The surface that this nanobody covers on its target, a ClpS core domain-containing adaptor protein from Bacteroidota, consists of an acidic loop and neighbouring helices on which aromatic and aliphatic side chains lie among charged ones. All structures and binding effects described here are computed with a model, and none is measured.

Target sequence: MAVKEKVHKKGKLSPQPKNEYILVLHNDDVNTFDYVIDTLVEVCHHDPHQAEQCALITHFKGKCDIKHGEFEVLEGMMNELLRRGLSATIASN

Starting nanobody: QWQLVESGGGLVQAGGSLRLSCTASGRDFSKFYMGWYRQTAGNEREWVAFISTSSSKLYADSVKGRFTISRDNAKNTVYLQMNSLKPEDTAVYYCARLDSRATFNNPKEYWGQGTPVTVSS

Predicted complex (target, then binder):
């Protein structure tokens, strides 16, 4: 019973699918810059300057890739963004 | 109460440079986003560059790498440095104010008179 440690390699050995998906914010004619920025900070945990840049890109370029990650994580963010009235989708990377 | 006055336009050879200025009269200049747009005859105004209240910057693809927007809040002034100018940059250039607290509205109530730029080949 020398289990001093060993098989706790669970988290270390798992191959993790990284950045397989992209959360995409789309432009809309309803929300203000301030609302979009605050929402990205709260939901996606962007720093305020990242959120501002994403809002600007979304407005002027039509859409912005705002986060990369695993589907389930991005789906939770997407659903909350949608509930708050933003337009968001997930695409494969 | 707000007025925007553009200056610095003129005639320049392709490959040359110009620096546009836009001076605002009005309160709270530092609290507004500012931008540059341009218009050729018979066409809609097109967005060129944008600068936020925190000096984050964004450019249209057609000018990226050649144009630089900046602001000096102490002078109530926004600038557009235009380098490597091409004949297709010929237009009347307008600066504009955008209130980030409003929707993504057209800011046309707060346009200047424009400053013409002509780039000859």
């Amino acid at each position: 019973m020398a289990v001093k440690e060993k098989v706790h390699k669970k988290g270390k050995l798992s191959p993790q699918p990284k950045n397989e998906y992209i959360l995409v914010l789309h432009n809309d004619d309803v929300n203000t810059f301030d609302y979009v920025i605050d929402t990205l900070v709260e939901v996606c945990h962007h720093d305020p300057h990242q959120a501002e840049q994403c809002a600007l890109i979304t407005h002027f370029k039509g859409k912005c890739d705002i986060k990369h990650g695993e589907f389930e994580v991005l789906e939770g963010m997407m659903n909350e963004l949608l509930r708050r009235g933003l337009s968001a989708t997930i695409a494969s990377n | 109460q707000w007025q925007l006055v553009e200056s610095g336009g003129g005639l320049v050879q392709a490959g040359g440079s110009l620096r546009l200025s836009c001076t605002a009269s009005g309160r709270d200049f530092s609290k507004f986003y500012m931008g540059w747009y341009r218009q050729t005859a018979g066409n809609e105004r097109e967005w060129v560059a944008f600068i936020s209240t925190s000096s984050s910057k964004l450019y249209a693809d057609s000018v990226k790498g050649r144009f630089t927007i900046s602001r000096d809040n102490a002078k109530n002034t926004v600038y557009l440095q235009m380098n490597s100018l091409k004949p297709e940059d010929t237009a009347v250039y307008y600066c504009a104010r955008l209130d980030s607290r409003a929707t993504f509205n057209n800011p046309k109530e707060y346009w200047g008179q424009g400053t013409p730029v002509t780039v000859s080949s």

Residues are numbered sequentially along each chain, not by an antibody scheme. Initially, CDR2 lies along the target helix bearing H49, E52, L56 and F60, CDR1 and CDR3 meet at target F33, and the framework reaches target F60 and K61. Every replacement is in the binder, and each mutant is built on and compared with the baseline, the best design so far.

The first mutant is Y59W+L98V+T103V. In CDR2, the backbone of Y59 hydrogen-bonds to target K61; in CDR3, L98 rests on target F33 and T103 grazes the acidic loop. The combination is judged neutral for predicted binding and is not kept. V103 packs against target D29 and V30, and other CDR3 contacts appear, but W59 and V98 hardly reach their partners, so gains and losses may cancel.

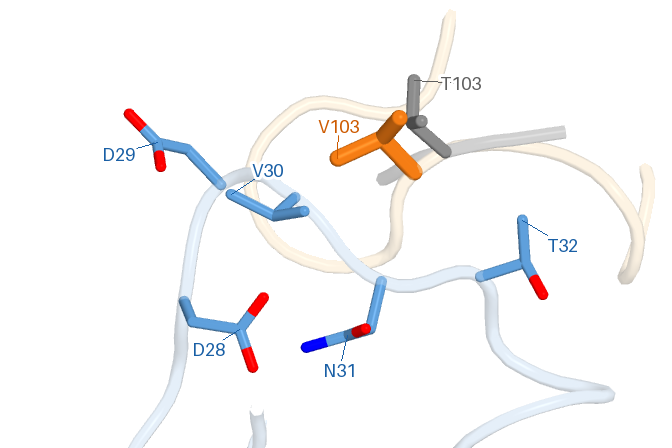
T103V beside target D28 to T32, with the old side chain in gray, the new one in orange and target residues in blue. Only one of the repeated predictions is pictured each time, with dashes for its possible hydrogen bonds; the text goes by what most predictions agree on, which may be fewer bonds.

S52G removes a CDR2 side chain that touches and hydrogen-bonds to target E52. With it, predicted binding comes out stronger, and the mutant becomes the baseline. Glycine makes little contact itself, but binder T53 and the backbone of S54 gain bonds to target E52, and S56 meets target Q53. Although some other contacts lapse, the freed space probably lets the loop settle better around the glutamate.

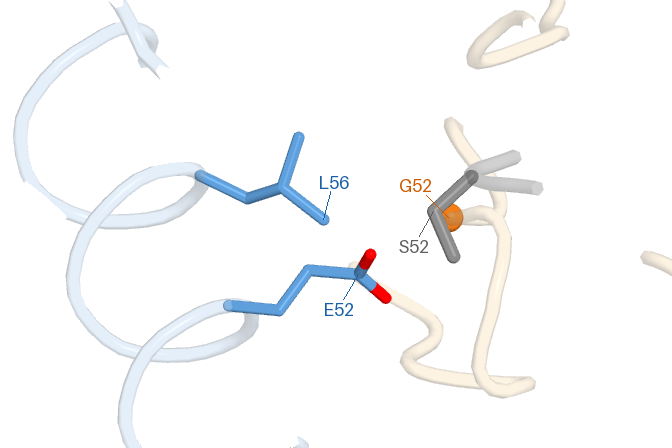
S52G with target E52 and L56.

S54L alters another CDR2 serine, bonded to target E52 through both side chain and backbone. The binder bearing it is predicted to hold the target better than the baseline, and it is carried forward. Leucine keeps the backbone bond and packs against target P48 and E52, suggesting that covering this part of the helix is worth more than a hydroxyl bond.

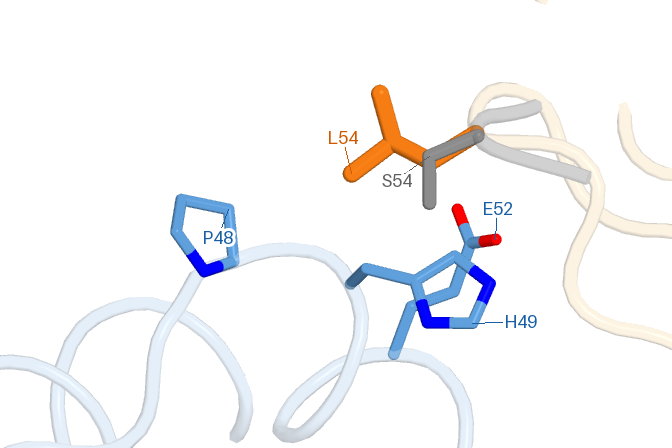
S54L with target P48, H49 and E52.

S56L+F104R changes a CDR2 serine that contacts target E52 and Q53, and a CDR3 phenylalanine seated among target N27, F33, V36, A55, T58 and H59. The pair is a heavy loser for predicted binding. R104 forms a salt bridge with target D29 instead of filling that pocket, while binder L56 and T53 lack the former bonds to target E52. Either disruption could account for the loss.

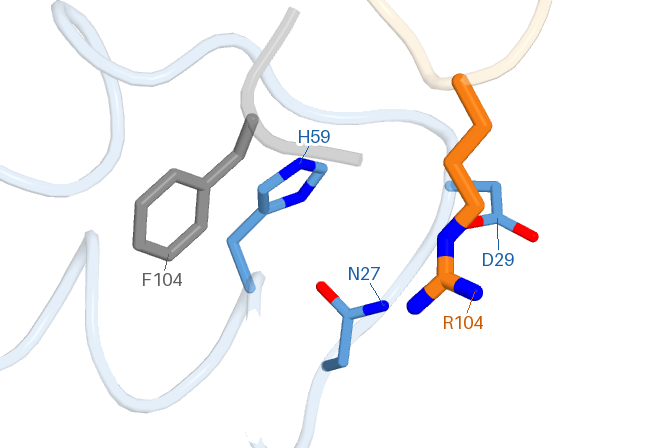
F104R with target N27, D29 and H59, the old binder laid onto the new pose.

Y33E+S56D+L58N replaces the CDR1 tyrosine lying on target F33, E52 and L56, the serine bonded to target E52, and a CDR2 leucine covering target L56, I57 and F60. Computed binding comes out far weaker than for the baseline. No reliable pose emerges, so new contacts cannot be read. Losing nonpolar cover while adding acids near a glutamate is a plausible cause.

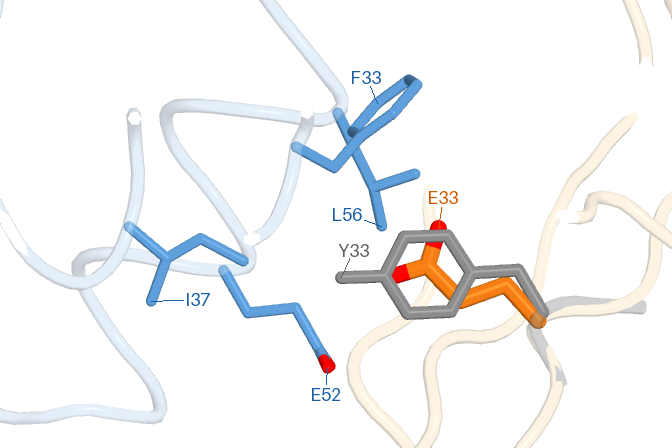
Y33E laid onto the earlier design's pose, with target F33, I37, E52 and L56.

S100P concerns a CDR3 serine whose backbone bonds to that of target F33 and D34, and whose hydroxyl bonds to D34. This binder is expected to attach more tightly than the baseline and takes its place. Proline gives up the hydroxyl bond but keeps the backbone pairing. No added contact explains the gain; the ring may hold the loop in a shape suited to binding.

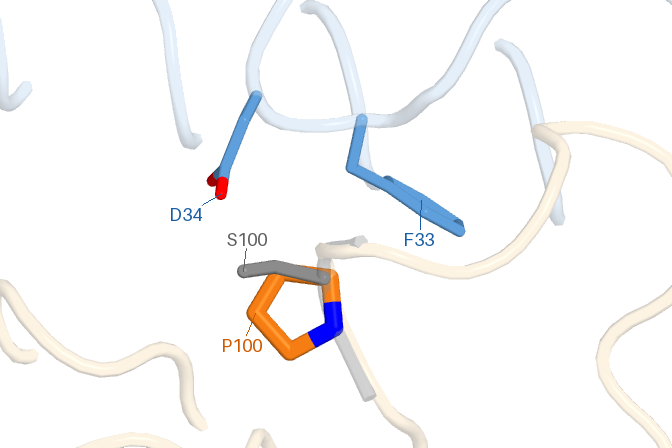
S100P with target F33 and D34.

T53I exchanges a CDR2 threonine that bonds to target E52 through its backbone and hydroxyl. It counts as neutral for modelled binding and is set aside. Isoleucine retains only the backbone bond, which suggests that the hydroxyl is dispensable.

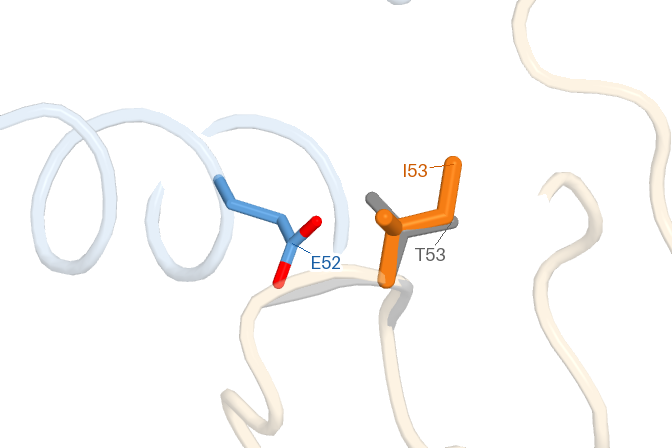
T53I with target E52.

N105K falls in CDR3, where asparagine lies along target N27, D28 and D29 and hydrogen-bonds to N27. With lysine, predicted binding is about equal to that of the baseline, which stands. The packing and a backbone bond to target D28 survive, while the bond to N27 is lost. No salt bridge appears, so merely placing a positive charge near the acidic loop seems to offer little.

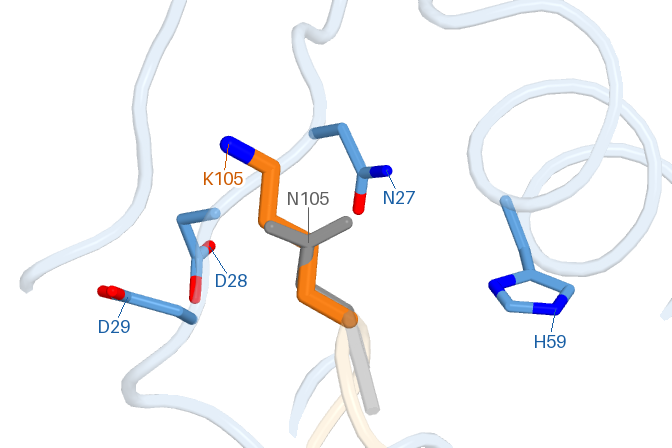
N105K with target N27, D28, D29 and H59.

In G52N+L54G+L98Q, the outgoing glycine brushes target E52 and L56, L54 covers target P48, H49 and E52, and L98 now leans on target F60. This binder is predicted to hold far less well than the baseline, and it cannot be placed with confidence. Refilling position 52 and stripping position 54 may undo the earlier CDR2 gains, although the effect of Q98 cannot be separated.

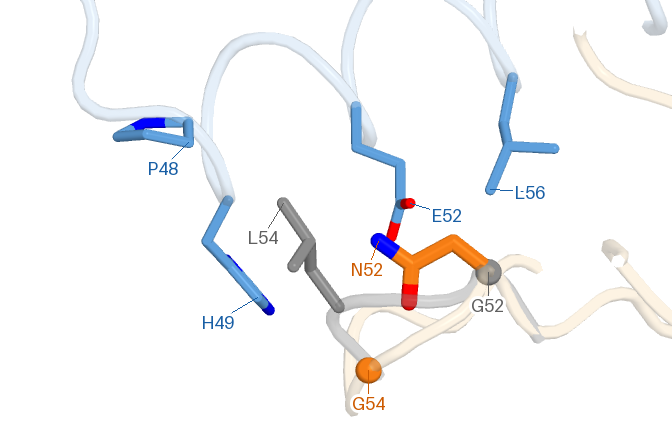
L54G and G52N laid onto the earlier design's pose, with target P48, H49, E52 and L56.

L58Y+T103Y puts tyrosines in place of the leucine on target L56, I57 and F60 and the threonine skimming the acidic loop. The result is a large setback for predicted binding. Y58 touches target K61 rather than L56, framework W47 loses its contact with that lysine, and Y103 meets target V30. The ring may fit the helix less well than leucine, though either tyrosine could be responsible.

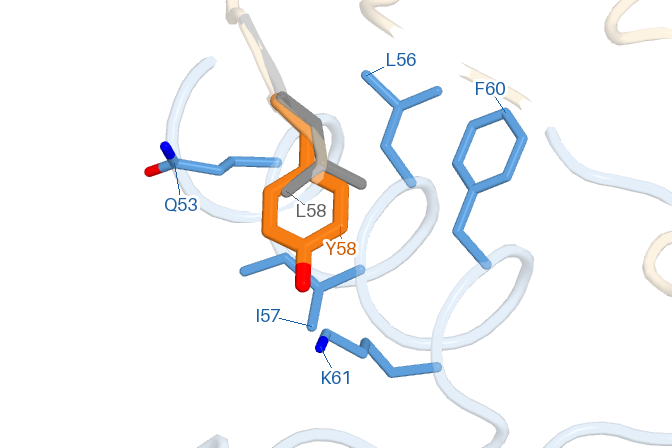
L58Y with target Q53, L56, I57, F60 and K61.

L54D+D99E+P107M changes the leucine over target P48, H49 and E52, along with two CDR3 residues: D99, just in reach of target F33, and P107, against target H59. Modelled binding comes out much weaker than for the baseline. M107 spreads over target F33, H59 and F60, E99 makes no lasting contact, and D54 only bonds to target H49. Binder T53 also loses its hold on target E52, so an acid at position 54 may be pushing CDR2 from its seat.

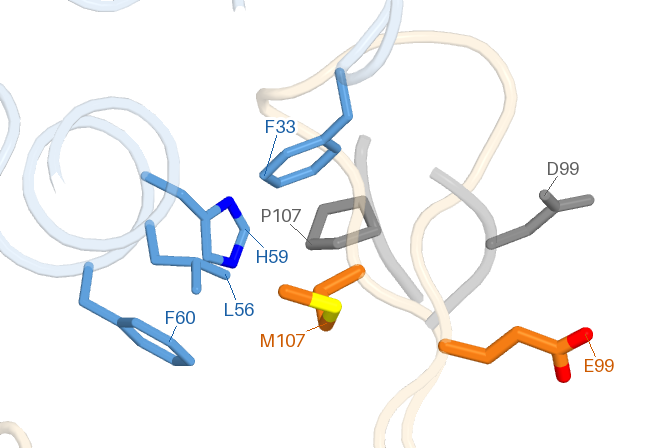
P107M and D99E with target F33, L56, H59 and F60.

L54W enlarges the same leucine on target P48, H49 and E52. The binder bearing it is expected to stick about as well as the baseline, which is retained. Tryptophan reproduces the leucine's contacts, so the site appears to accept extra bulk without rewarding it.

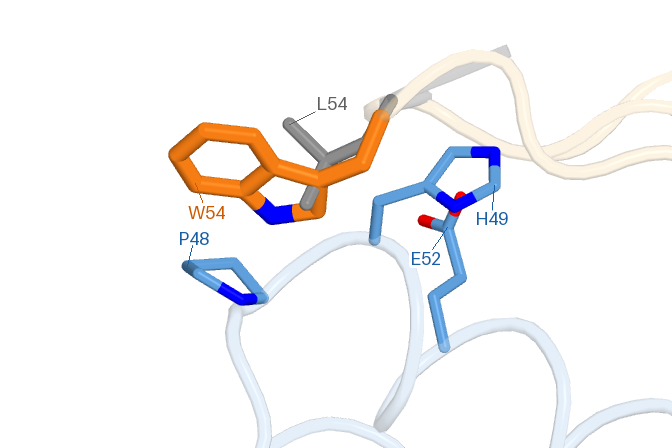
L54W with target P48, H49 and E52.

Y59E replaces a CDR2 tyrosine that by now only grazes target K61. It rates as neutral for predicted binding and is not adopted. The glutamate finds no consistent partner, as might be expected at the margin of the interface.

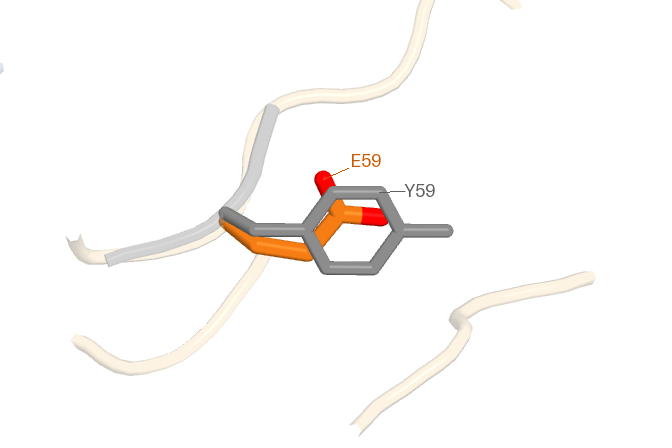
Y59E, with no target residue close enough to be drawn.

L54Y+N105K revisits the leucine on target P48, H49 and E52 and the asparagine along target N27 to D29. With both replacements, computed binding roughly matches the baseline, which again stands. Tyrosine packs as leucine does, and lysine once more forgoes the bond to target N27. Both positions seem tolerant when packing and backbone bonds persist.

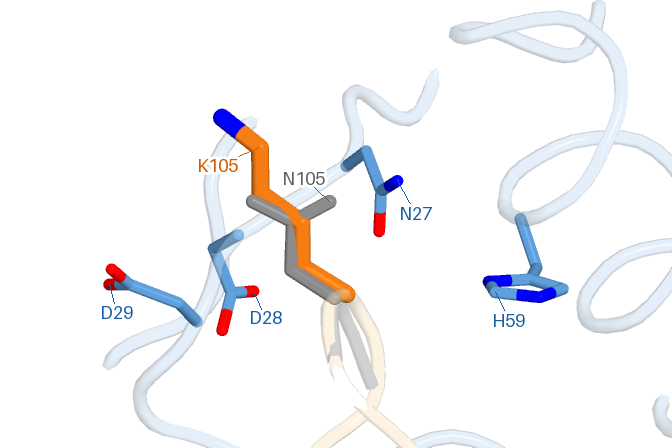
N105K with target N27 to D29 and H59.

F50L+S56D alters two CDR2 residues, the phenylalanine against target F60 and the serine that contacts target H49, E52 and Q53. This binder is predicted to adhere less well than the baseline. L50 still reaches target F60 and adds L56. D56 bonds to target H49 but loses the bonds to E52 and brings a negative charge close to it, making repulsion a likely, though not isolated, cause.

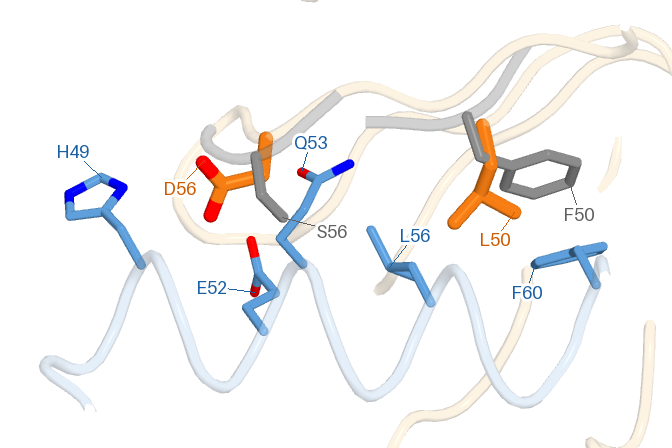
S56D and F50L with target H49, E52, Q53, L56 and F60.

L54Q+S55L+F104Q replaces the leucine on target P48, H49 and E52, its lightly touching neighbour, and the phenylalanine in the pocket between target F33 and H59. The set is neutral for modelled binding and is not kept. Q54 preserves the leucine's contacts, and L55 stays peripheral. Q104 packs less widely but hydrogen-bonds to target H59 and the backbone of N31, which may compensate.

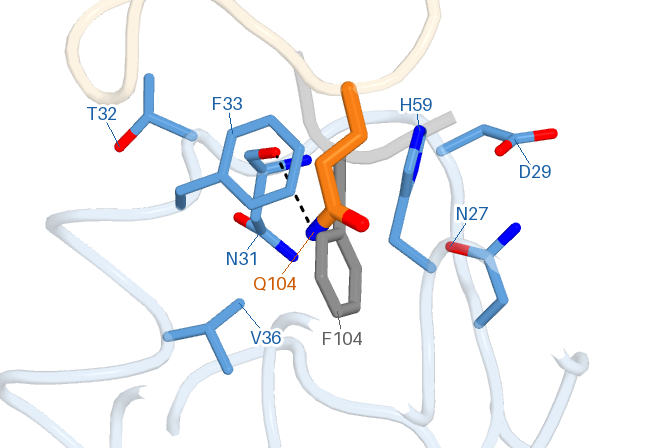
F104Q with target N27, N31, F33, V36 and H59.

Y33F+T53V+S56A removes hydroxyls from the CDR1 tyrosine on target F33, E52 and L56 and from two CDR2 residues bonded to target E52. With these replacements, predicted binding comes out stronger, giving a new baseline. The packing persists, and V53 and A56 still bond to the glutamate through their backbones. No new contact explains the gain; burying fewer polar groups may cost less, but no single replacement can be credited.

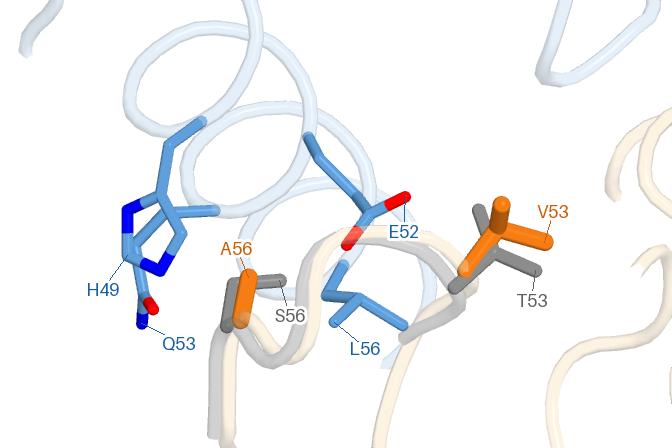
S56A and T53V with target H49, E52, Q53 and L56.

A102S+F104I changes a CDR3 alanine whose backbone pairs with target F33, and the phenylalanine now touching target F33, V36 and H59. The binder bearing both is predicted to grip better than the baseline and succeeds it. S102 keeps the backbone bond, while I104 additionally reaches target D28, A55 and T58. A branched side chain may fit this pocket more closely, although the serine could also contribute.

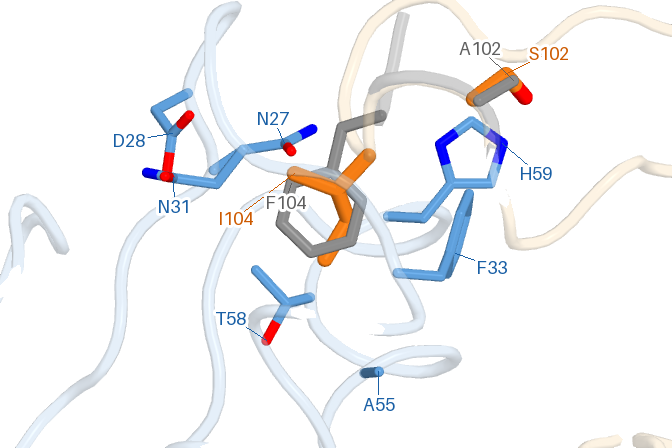
F104I and A102S with target D28, N31, F33, A55, T58 and H59.

L98I swaps the CDR3 leucine, which again rests on target F33, for its isomer. It is judged neutral for predicted binding, and leucine stays. Isoleucine touches both target F33 and F60, but the added contact apparently brings no net benefit.

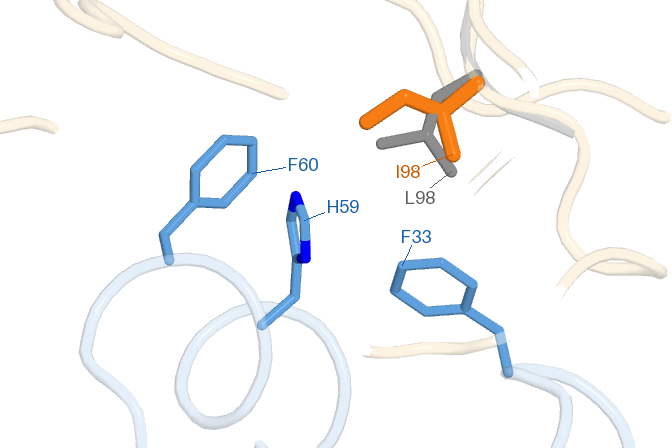
L98I with target F33, H59 and F60.

The best design overall is therefore Y33F+S52G+T53V+S54L+S56A+S100P+A102S+F104I. It is predicted to bind far better than the starting nanobody, and its interface is modelled with confidence.

Final sequence: QWQLVESGGGLVQAGGSLRLSCTASGRDFSKFFMGWYRQTAGNEREWVAFIGVLSAKLYADSVKGRFTISRDNAKNTVYLQMNSLKPEDTAVYYCARLDPRSTINNPKEYWGQGTPVTVSS

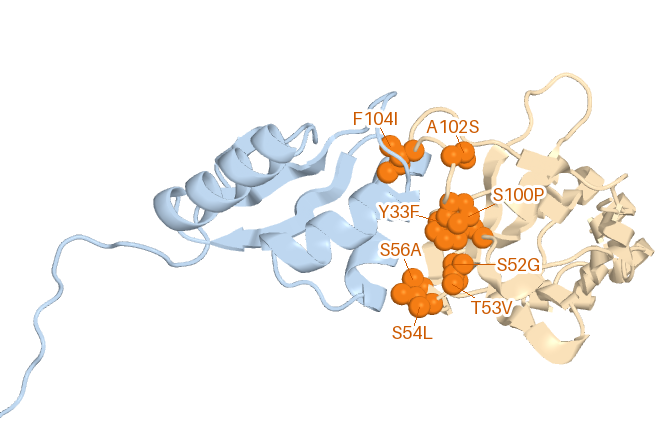
The whole final complex, with the target in pale blue, the binder in pale orange and side chains that differ from the start as orange spheres.

Taken together, the predictions favor a binder that holds target E52 with the backbone of CDR2 residues 53 to 56. Glycine at position 52 appears to assist this, a small uncharged residue suits 56, and hydroxyls are unnecessary at 53 and 56. Position 54 favors an uncharged side chain long enough to reach target P48, with leucine sufficient and aromatic rings offering no more. Nonpolar binder residues F33, W47, F50, L58 and L98 cover the patch formed by target F33, L56, I57 and F60, while framework D61 pairs with target K61.

In CDR3, the predictions favor backbone bonds to target D28, N31, F33 and D34, proline at position 100, and isoleucine in the pocket at 104, the last tested only alongside S102. Binder positions 59 and 105 are more permissive. The features to avoid are inferred from combined replacements and so are less certain: acids at 33, 54 or 56 near target E52, refilling 52 while emptying 54, a bulky residue at 56, asparagine or tyrosine at 58, and arginine at 104.